The target is a DUF4296 domain-containing protein from Flavobacterium.

Target sequence: MKTGLALLSFLFLLTSCKDTGISKPKNLIEEDKMVDIIYDLALLEGIKVHNPANLQNVNSNEFVCKKYKIDSLQFVKSTQFYASDISNYKKMYEEVGKRIEKNKSYLDSIESKANKK

Starting nanobody, numbered sequentially along its chain: QVQLQESGGGLVQAGGSLRLSCAASGNTLGIIFTGWYRQAPGKEREFVAGIFLGLTLYADSVKGRFTISRDNAKNTVYLQMNSLKPEDTAVYYCAATGLSRLTNYWGQGTQVTVSS

Predicted structure:
């Protein structure tokens, strides 16, 4: 699998999104929900990377659409819209990272308390 | 540490049904995926069905025939296998993945044999 394919798609989106031409979709996925989706996808990819036998046949787009009950076109257009603002898109990914670390810290704290007795 | 114990395997005729169980014990908090894999002799281990972040997932080869479910009170995941075919013959492994390390815990496996 080439990791560069996502970068090429991202570059195409940037060249398609001139400074004044793109309006937000009418059914734009709310930003908070989009962050939730990215978080789930990060976990899915993390599982696939750490265990090559795991979940390899799970299509990420199909997974998202089923779980969140959204249309595939809706998801694509929402992604394109958020990606057109690179600064905000980066902040959304940073929020995903913070959620992962927060959840790990919480689980470590609970495990530490259980081990004290 | 999480321990997984499979049960419910056996010999069944084609068209028959089996129900596999995977009981989890130990520190199960933070488990984000629990599922089933299978490995036939001479083949690579393959995904069968799983529950990931609340969504059930199925391999194409088992959709409509297999159903995964979970009993949270018992920390147990079930695989109901209907309309079994000889090609479903394999050792079935339970797996679980925790958020902290994103690596799998594996059960010992249970043999499922489907005769024609």

All structures and binding effects here are computed predictions, so experiments might show something different.

Would L102F+N104T disrupt binding to the target?

Result: No, it is predicted to enhance binding, and this variant becomes the template, the design on which further mutations are made. In the binder's CDR3, L102 lies against target G46 and H50, and F102 extends that contact to L43 and I47. Binder position 104 trades a hydrogen bond with target N54 for one with N51. The ring plausibly covers more of the helix's hydrophobic face, though either mutation could be responsible.

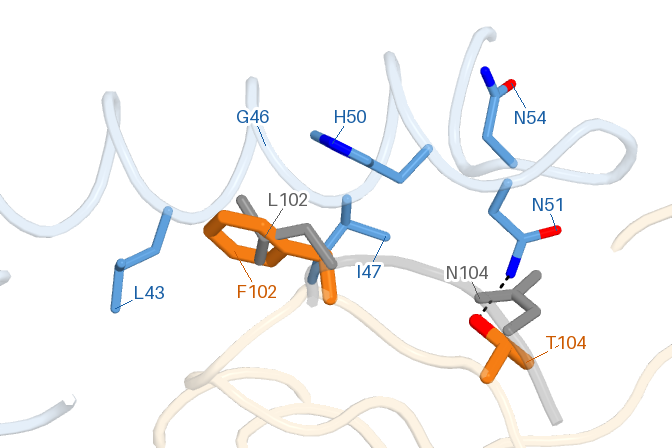
L102F+N104T beside target L43, G46, I47, H50, N51 and N54, with old side chains gray, new ones orange and target residues blue. Here and below, any dashes link polar atoms that lie close in one sampled model; the description keeps to bonds found in a majority of the models.

Rank T56P against the template: which binds the target more strongly?

Result: Neither; they look equivalent in the prediction, so the template stays. T56 in the binder's CDR2 makes a backbone hydrogen bond to target K66, whereas P56 has no lasting contact. That bond seems dispensable, or perhaps proline's rigidity offsets its loss.

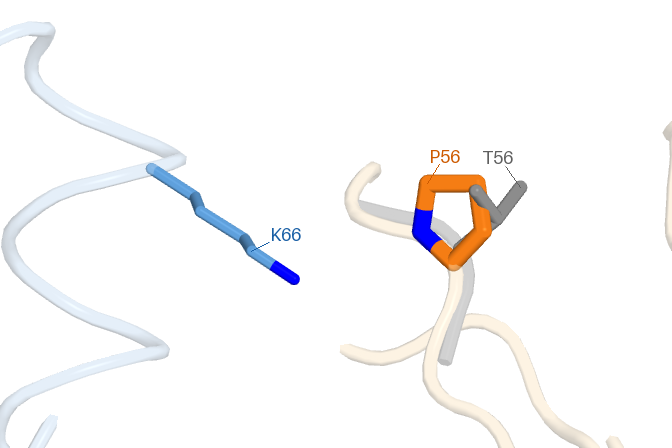
T56P shown with target K66.

Does the F33W+A59P variant hold on to the target more tightly?

Result: Seemingly not; its modelled grip stays similar, and neither mutation is kept. Binder W33 retains the contact of F33 with target L55 and adds I47, while P59 just grazes target N57, where A59 has no stable partner. Meanwhile, binder L53 loses its contact with target L43 and its backbone hydrogen bond to K67. The gains and losses may cancel.

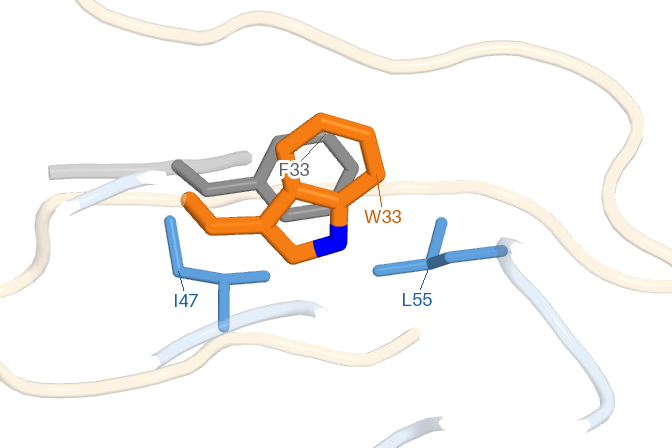
F33W next to target I47 and L55.

Is F33H+L53Y an upgrade?

Result: No, it is predicted to be a large downgrade. In the template, binder F33 in CDR1 rests on target L55, and binder L53 in CDR2 meets target D40 and L43, with a backbone hydrogen bond to K67. The variant cannot be placed reliably, so its contacts are unknown. Histidine may be too polar for a leucine partner, or tyrosine too bulky at position 53.

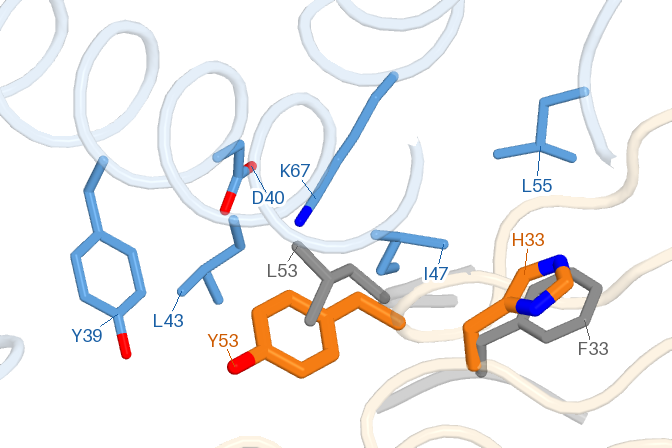
F33H+L53Y with target Y39, D40, L43, I47, L55 and K67.

True or false: the F102N variant would outperform the template in binding the target.

Result: False, it is expected to underperform by a wide margin. Binder F102 covers target L43, G46, I47 and H50, and with asparagine there, no trustworthy bound arrangement emerges. This single mutation shows that the position matters. Because glycine has no side chain, target G46 probably leaves a shallow hollow that a ring fills far better than a small polar amide.

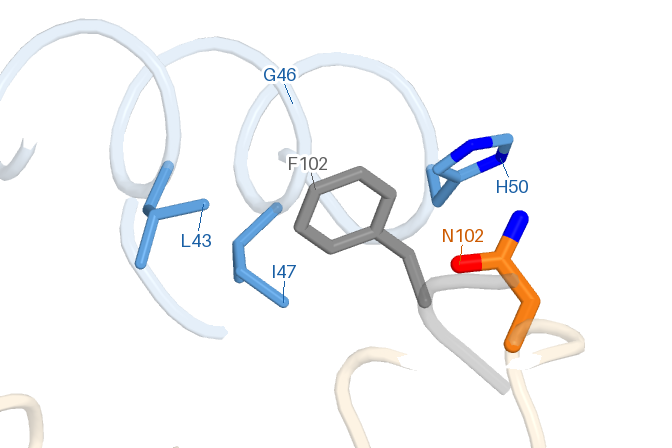
F102N against target L43, G46, I47 and H50.

Does F52Y+L53M impair binding of this nanobody to the target?

Result: Yes, predicted binding is severely impaired. Binder F52 in CDR2 nestles among target L43, L44, I47 and F63, and its neighbour L53 touches target D40, L43 and K67. The variant's placement is too uncertain to read contacts from. Burying a tyrosine hydroxyl in that oily cluster could be costly, but the flexible methionine may share the blame.

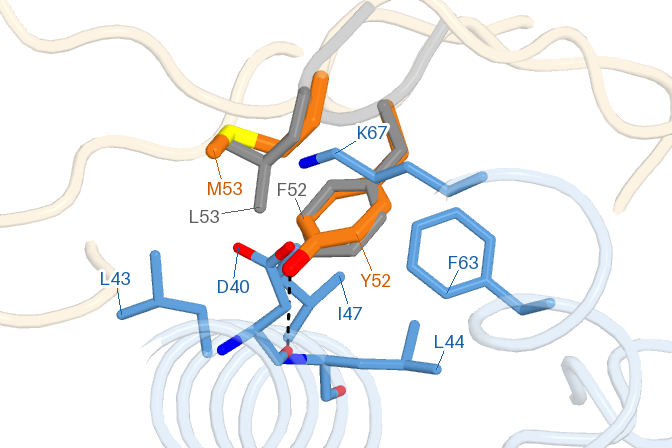
F52Y+L53M among target D40, L43, L44, I47, F63 and K67.

Would L55S in the binder disrupt binding to the target?

Result: No, it enhances computed binding and gives the new template. In CDR2, the leucine touches target F63, K66 and K67, and the serine keeps F63 and K67. Elsewhere, binder Q1 gains a hydrogen bond to target E111, binder F47 reaches target V58, and binder F52 reaches target D40, although binder L53 loses its backbone bond to target K67. A small polar residue may suit this lysine-lined edge and let its neighbours settle.

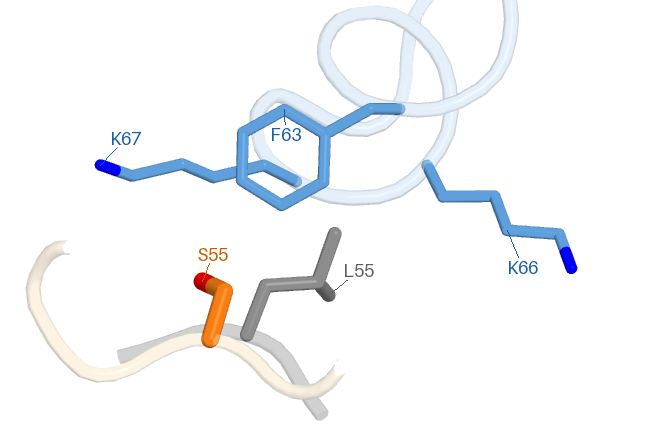
Binder L55S near target F63, K66 and K67.

Rank L29F+L57F against the template: which binds more strongly?

Result: The template is predicted to bind more strongly. In the binder's CDR1, F29 keeps target L107 but exchanges I110 for Y106. In CDR2, F57 adds target L55 to V58 and F63. However, the contacts that binder Q1, F47 and F52 gain with L55S disappear, even as the backbone bond from binder L53 to target K67 returns. The larger rings may nudge the nanobody into a less favorable seat.

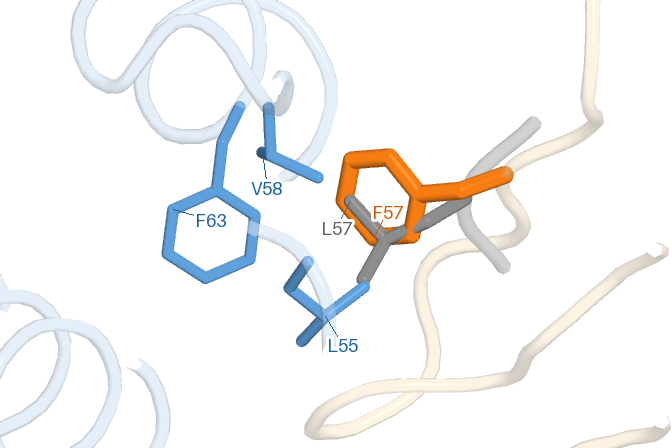
L57F beside target L55, V58 and F63.

Does the I32F+L57V variant hold on to the target more tightly?

Result: Seemingly not; its predicted grip loosens greatly. Binder position 32 in CDR1 still meets target L43 and I47, and position 57 still meets target V58 and F63. Binder Q1 loses its bond to target E111, and binder L99 parts from target K104. These modest changes do not explain so large a drop.

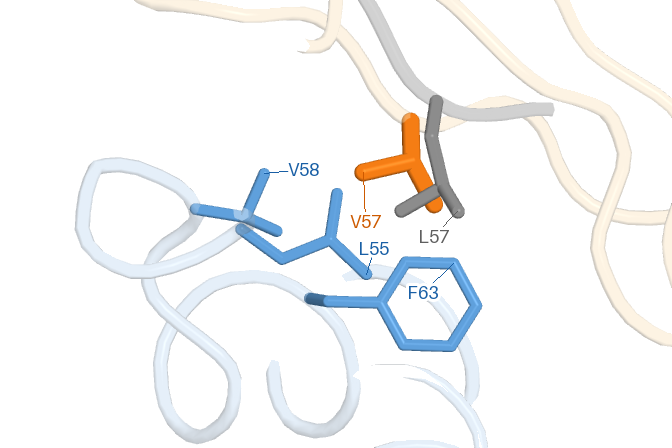
L57V with target L55, V58 and F63.

Is L29Y+F52V an upgrade?

Result: No, the prediction is a steep downgrade. Binder V52 gives up target D40, L43, L44 and I47, touching only target L55 and F63. Binder Y29, like F29, shifts from target I110 to Y106, and binder Q1, F47 and L99 also lose contacts. Valine is probably too short to fill the ring's space, though the mutation at position 29 may contribute.

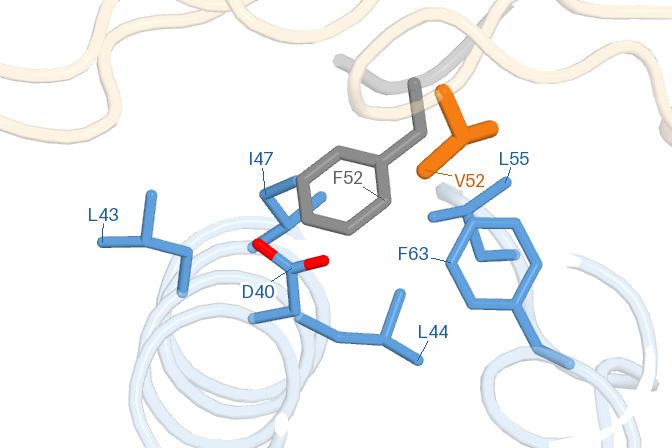
F52V among target D40, L43, L44, I47, L55 and F63.

True or false: the F52Y+S55L variant would outperform the template.

Result: False, it is computed to fall far short. Of the target residues around binder F52, Y52 retains only F63. Binder L55 regains target K66 but reverses an earlier favorable mutation, so tyrosine cannot take all the blame. Still, both variants carrying F52Y fare very poorly, consistent with a hydrophobic site that has no place for a hydroxyl.

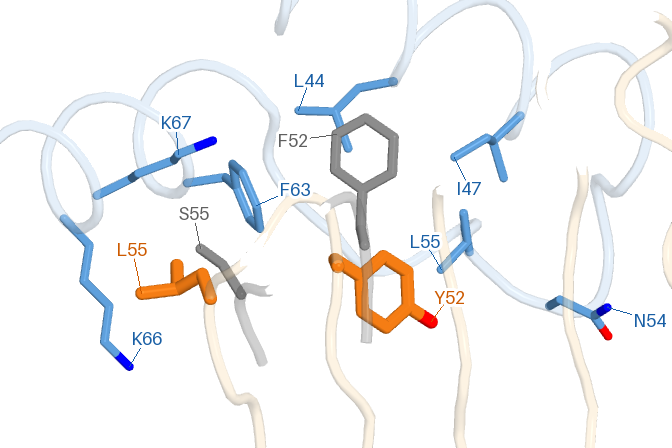
F52Y+S55L with target L44, I47, N54, L55, F63, K66 and K67.

Does F52N+L57F impair binding to the target?

Result: Yes, modelled binding is heavily impaired. In the template, binder F52 occupies the cluster around target L43, L44, I47 and F63, while binder L57 leans on target V58 and F63. The variant yields no dependable complex. Asparagine would be expected to suit that cluster poorly, although L57F also appears in an earlier weaker variant.

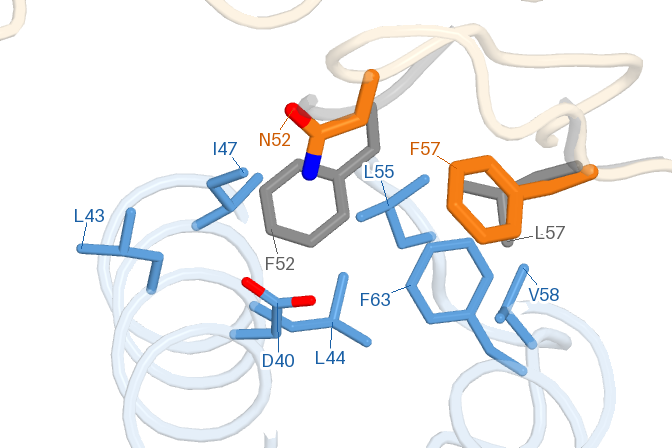
F52N+L57F overlaid on the template's pose, with target D40, L43, L44, I47, L55, V58 and F63.

Would A59T+T97L disrupt binding to the target?

Result: Yes, binding is predicted to be badly disrupted. Binder position 59 has no persistent contact before or after. In CDR3, T97 hydrogen-bonds to target N54, whereas L97 presses against target I47 and N51. Binder I32 and F102 both lose target L43, suggesting that leucine wedges them away. Gains elsewhere, including a salt bridge from binder R101 to target E111, apparently fail to compensate.

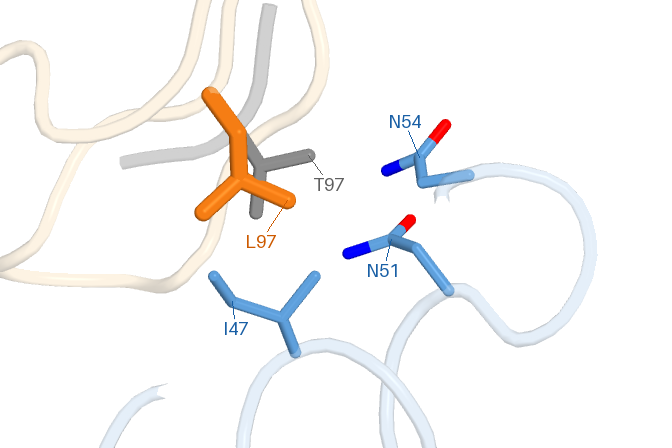
T97L near target I47, N51 and N54.

Rank L57Y+T97F against the template: which binds more strongly?

Result: The template does, by a large predicted margin. Its L57 contacts target V58 and F63, and its T97 bonds to target N54, but where the variant would sit is unclear. Crowding is a reasonable guess, since enlarging either position also accompanies earlier losses, though neither is ever mutated alone.

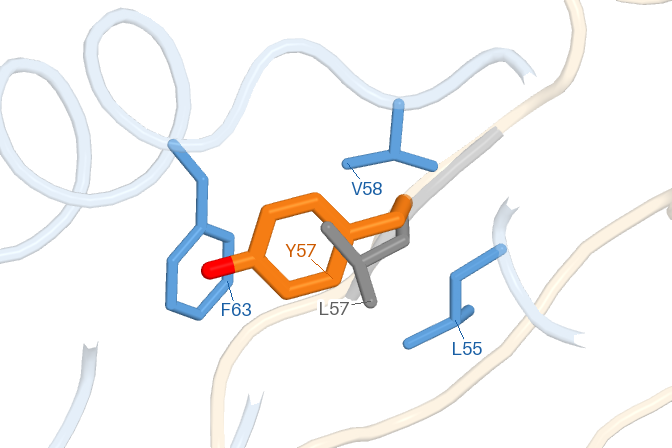
L57Y superimposed on the template's pose, with target L55, V58 and F63.

Does the T56P+S100K variant hold on to the target more tightly?

Result: Seemingly yes; predicted binding improves, and both mutations enter the template. In the binder's CDR3, S100 only brushes target K104, while K100 lies along target L107 and forms salt bridges with D108 and E111. Binder position 56 skims target F63 either way. Binder Q1 lets go of target E111, and binder L57 of target V58. Since T56P alone is neutral on an earlier template, the lysine's pairing with this acidic patch is the likelier source of the gain.

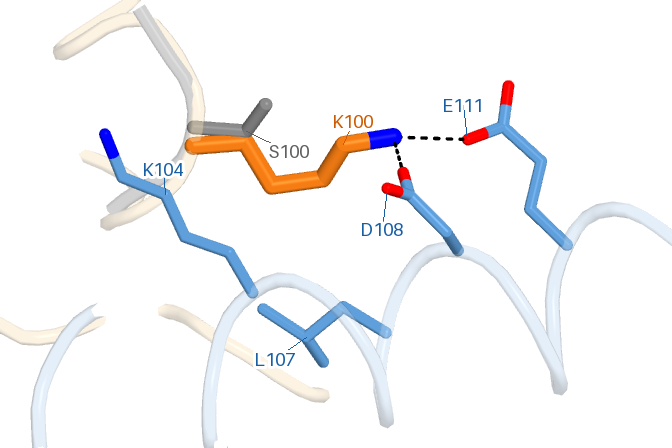
S100K alongside target K104, L107, D108 and E111.

Is S55D+F102T an upgrade?

Result: No, it is a predicted downgrade, and the template stands. Binder D55 keeps the serine's contacts with target F63 and K67 and adds a salt bridge to that lysine. Binder T102 retains only target H50, losing L43, G46, I47 and a backbone hydrogen bond to N51. Given the F102N result, losing the ring probably outweighs any benefit from the new charge pair.

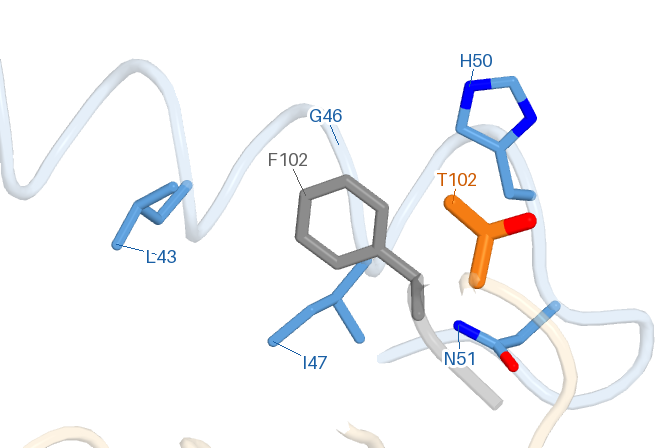
F102T facing target L43, G46, I47, H50 and N51.

The best design carries L55S+T56P+S100K+F102 from L102F, together with N104T. It is predicted to bind far better than the starting nanobody, and its interface is modelled with confidence.

Final sequence: QVQLQESGGGLVQAGGSLRLSCAASGNTLGIIFTGWYRQAPGKEREFVAGIFLGSPLYADSVKGRFTISRDNAKNTVYLQMNSLKPEDTAVYYCAATGLKRFTTYWGQGTQVTVSS

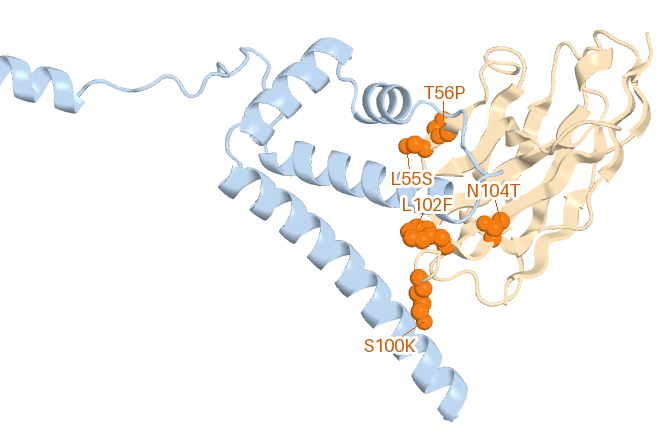
The whole final complex, with the target pale blue, the binder pale orange and side chains that differ from the start as orange spheres.

The predictions favor a binder that covers the target's hydrophobic surface around L43, I47 and F63 with phenylalanines at binder positions 52 and 102. Binder I32, F33 and L53 support that core, while binder L29 and L99 rest on the helix bearing target L107. At the edges, the favored side chains are polar: a small serine at 55 beside target K67, a lysine at 100 facing target D108 and E111, and a threonine at 104 bonding to target N51.

The predictions disfavor small polar residues at binder position 102, and every variant that replaces F52, even with tyrosine, fares far worse. Added bulk at binder positions 29, 32, 57 and 97 also looks risky. Apart from position 102, these warnings rest on paired mutations, so individual effects remain uncertain. New contacts or salt bridges do not appear to pay when they come at the expense of the hydrophobic core.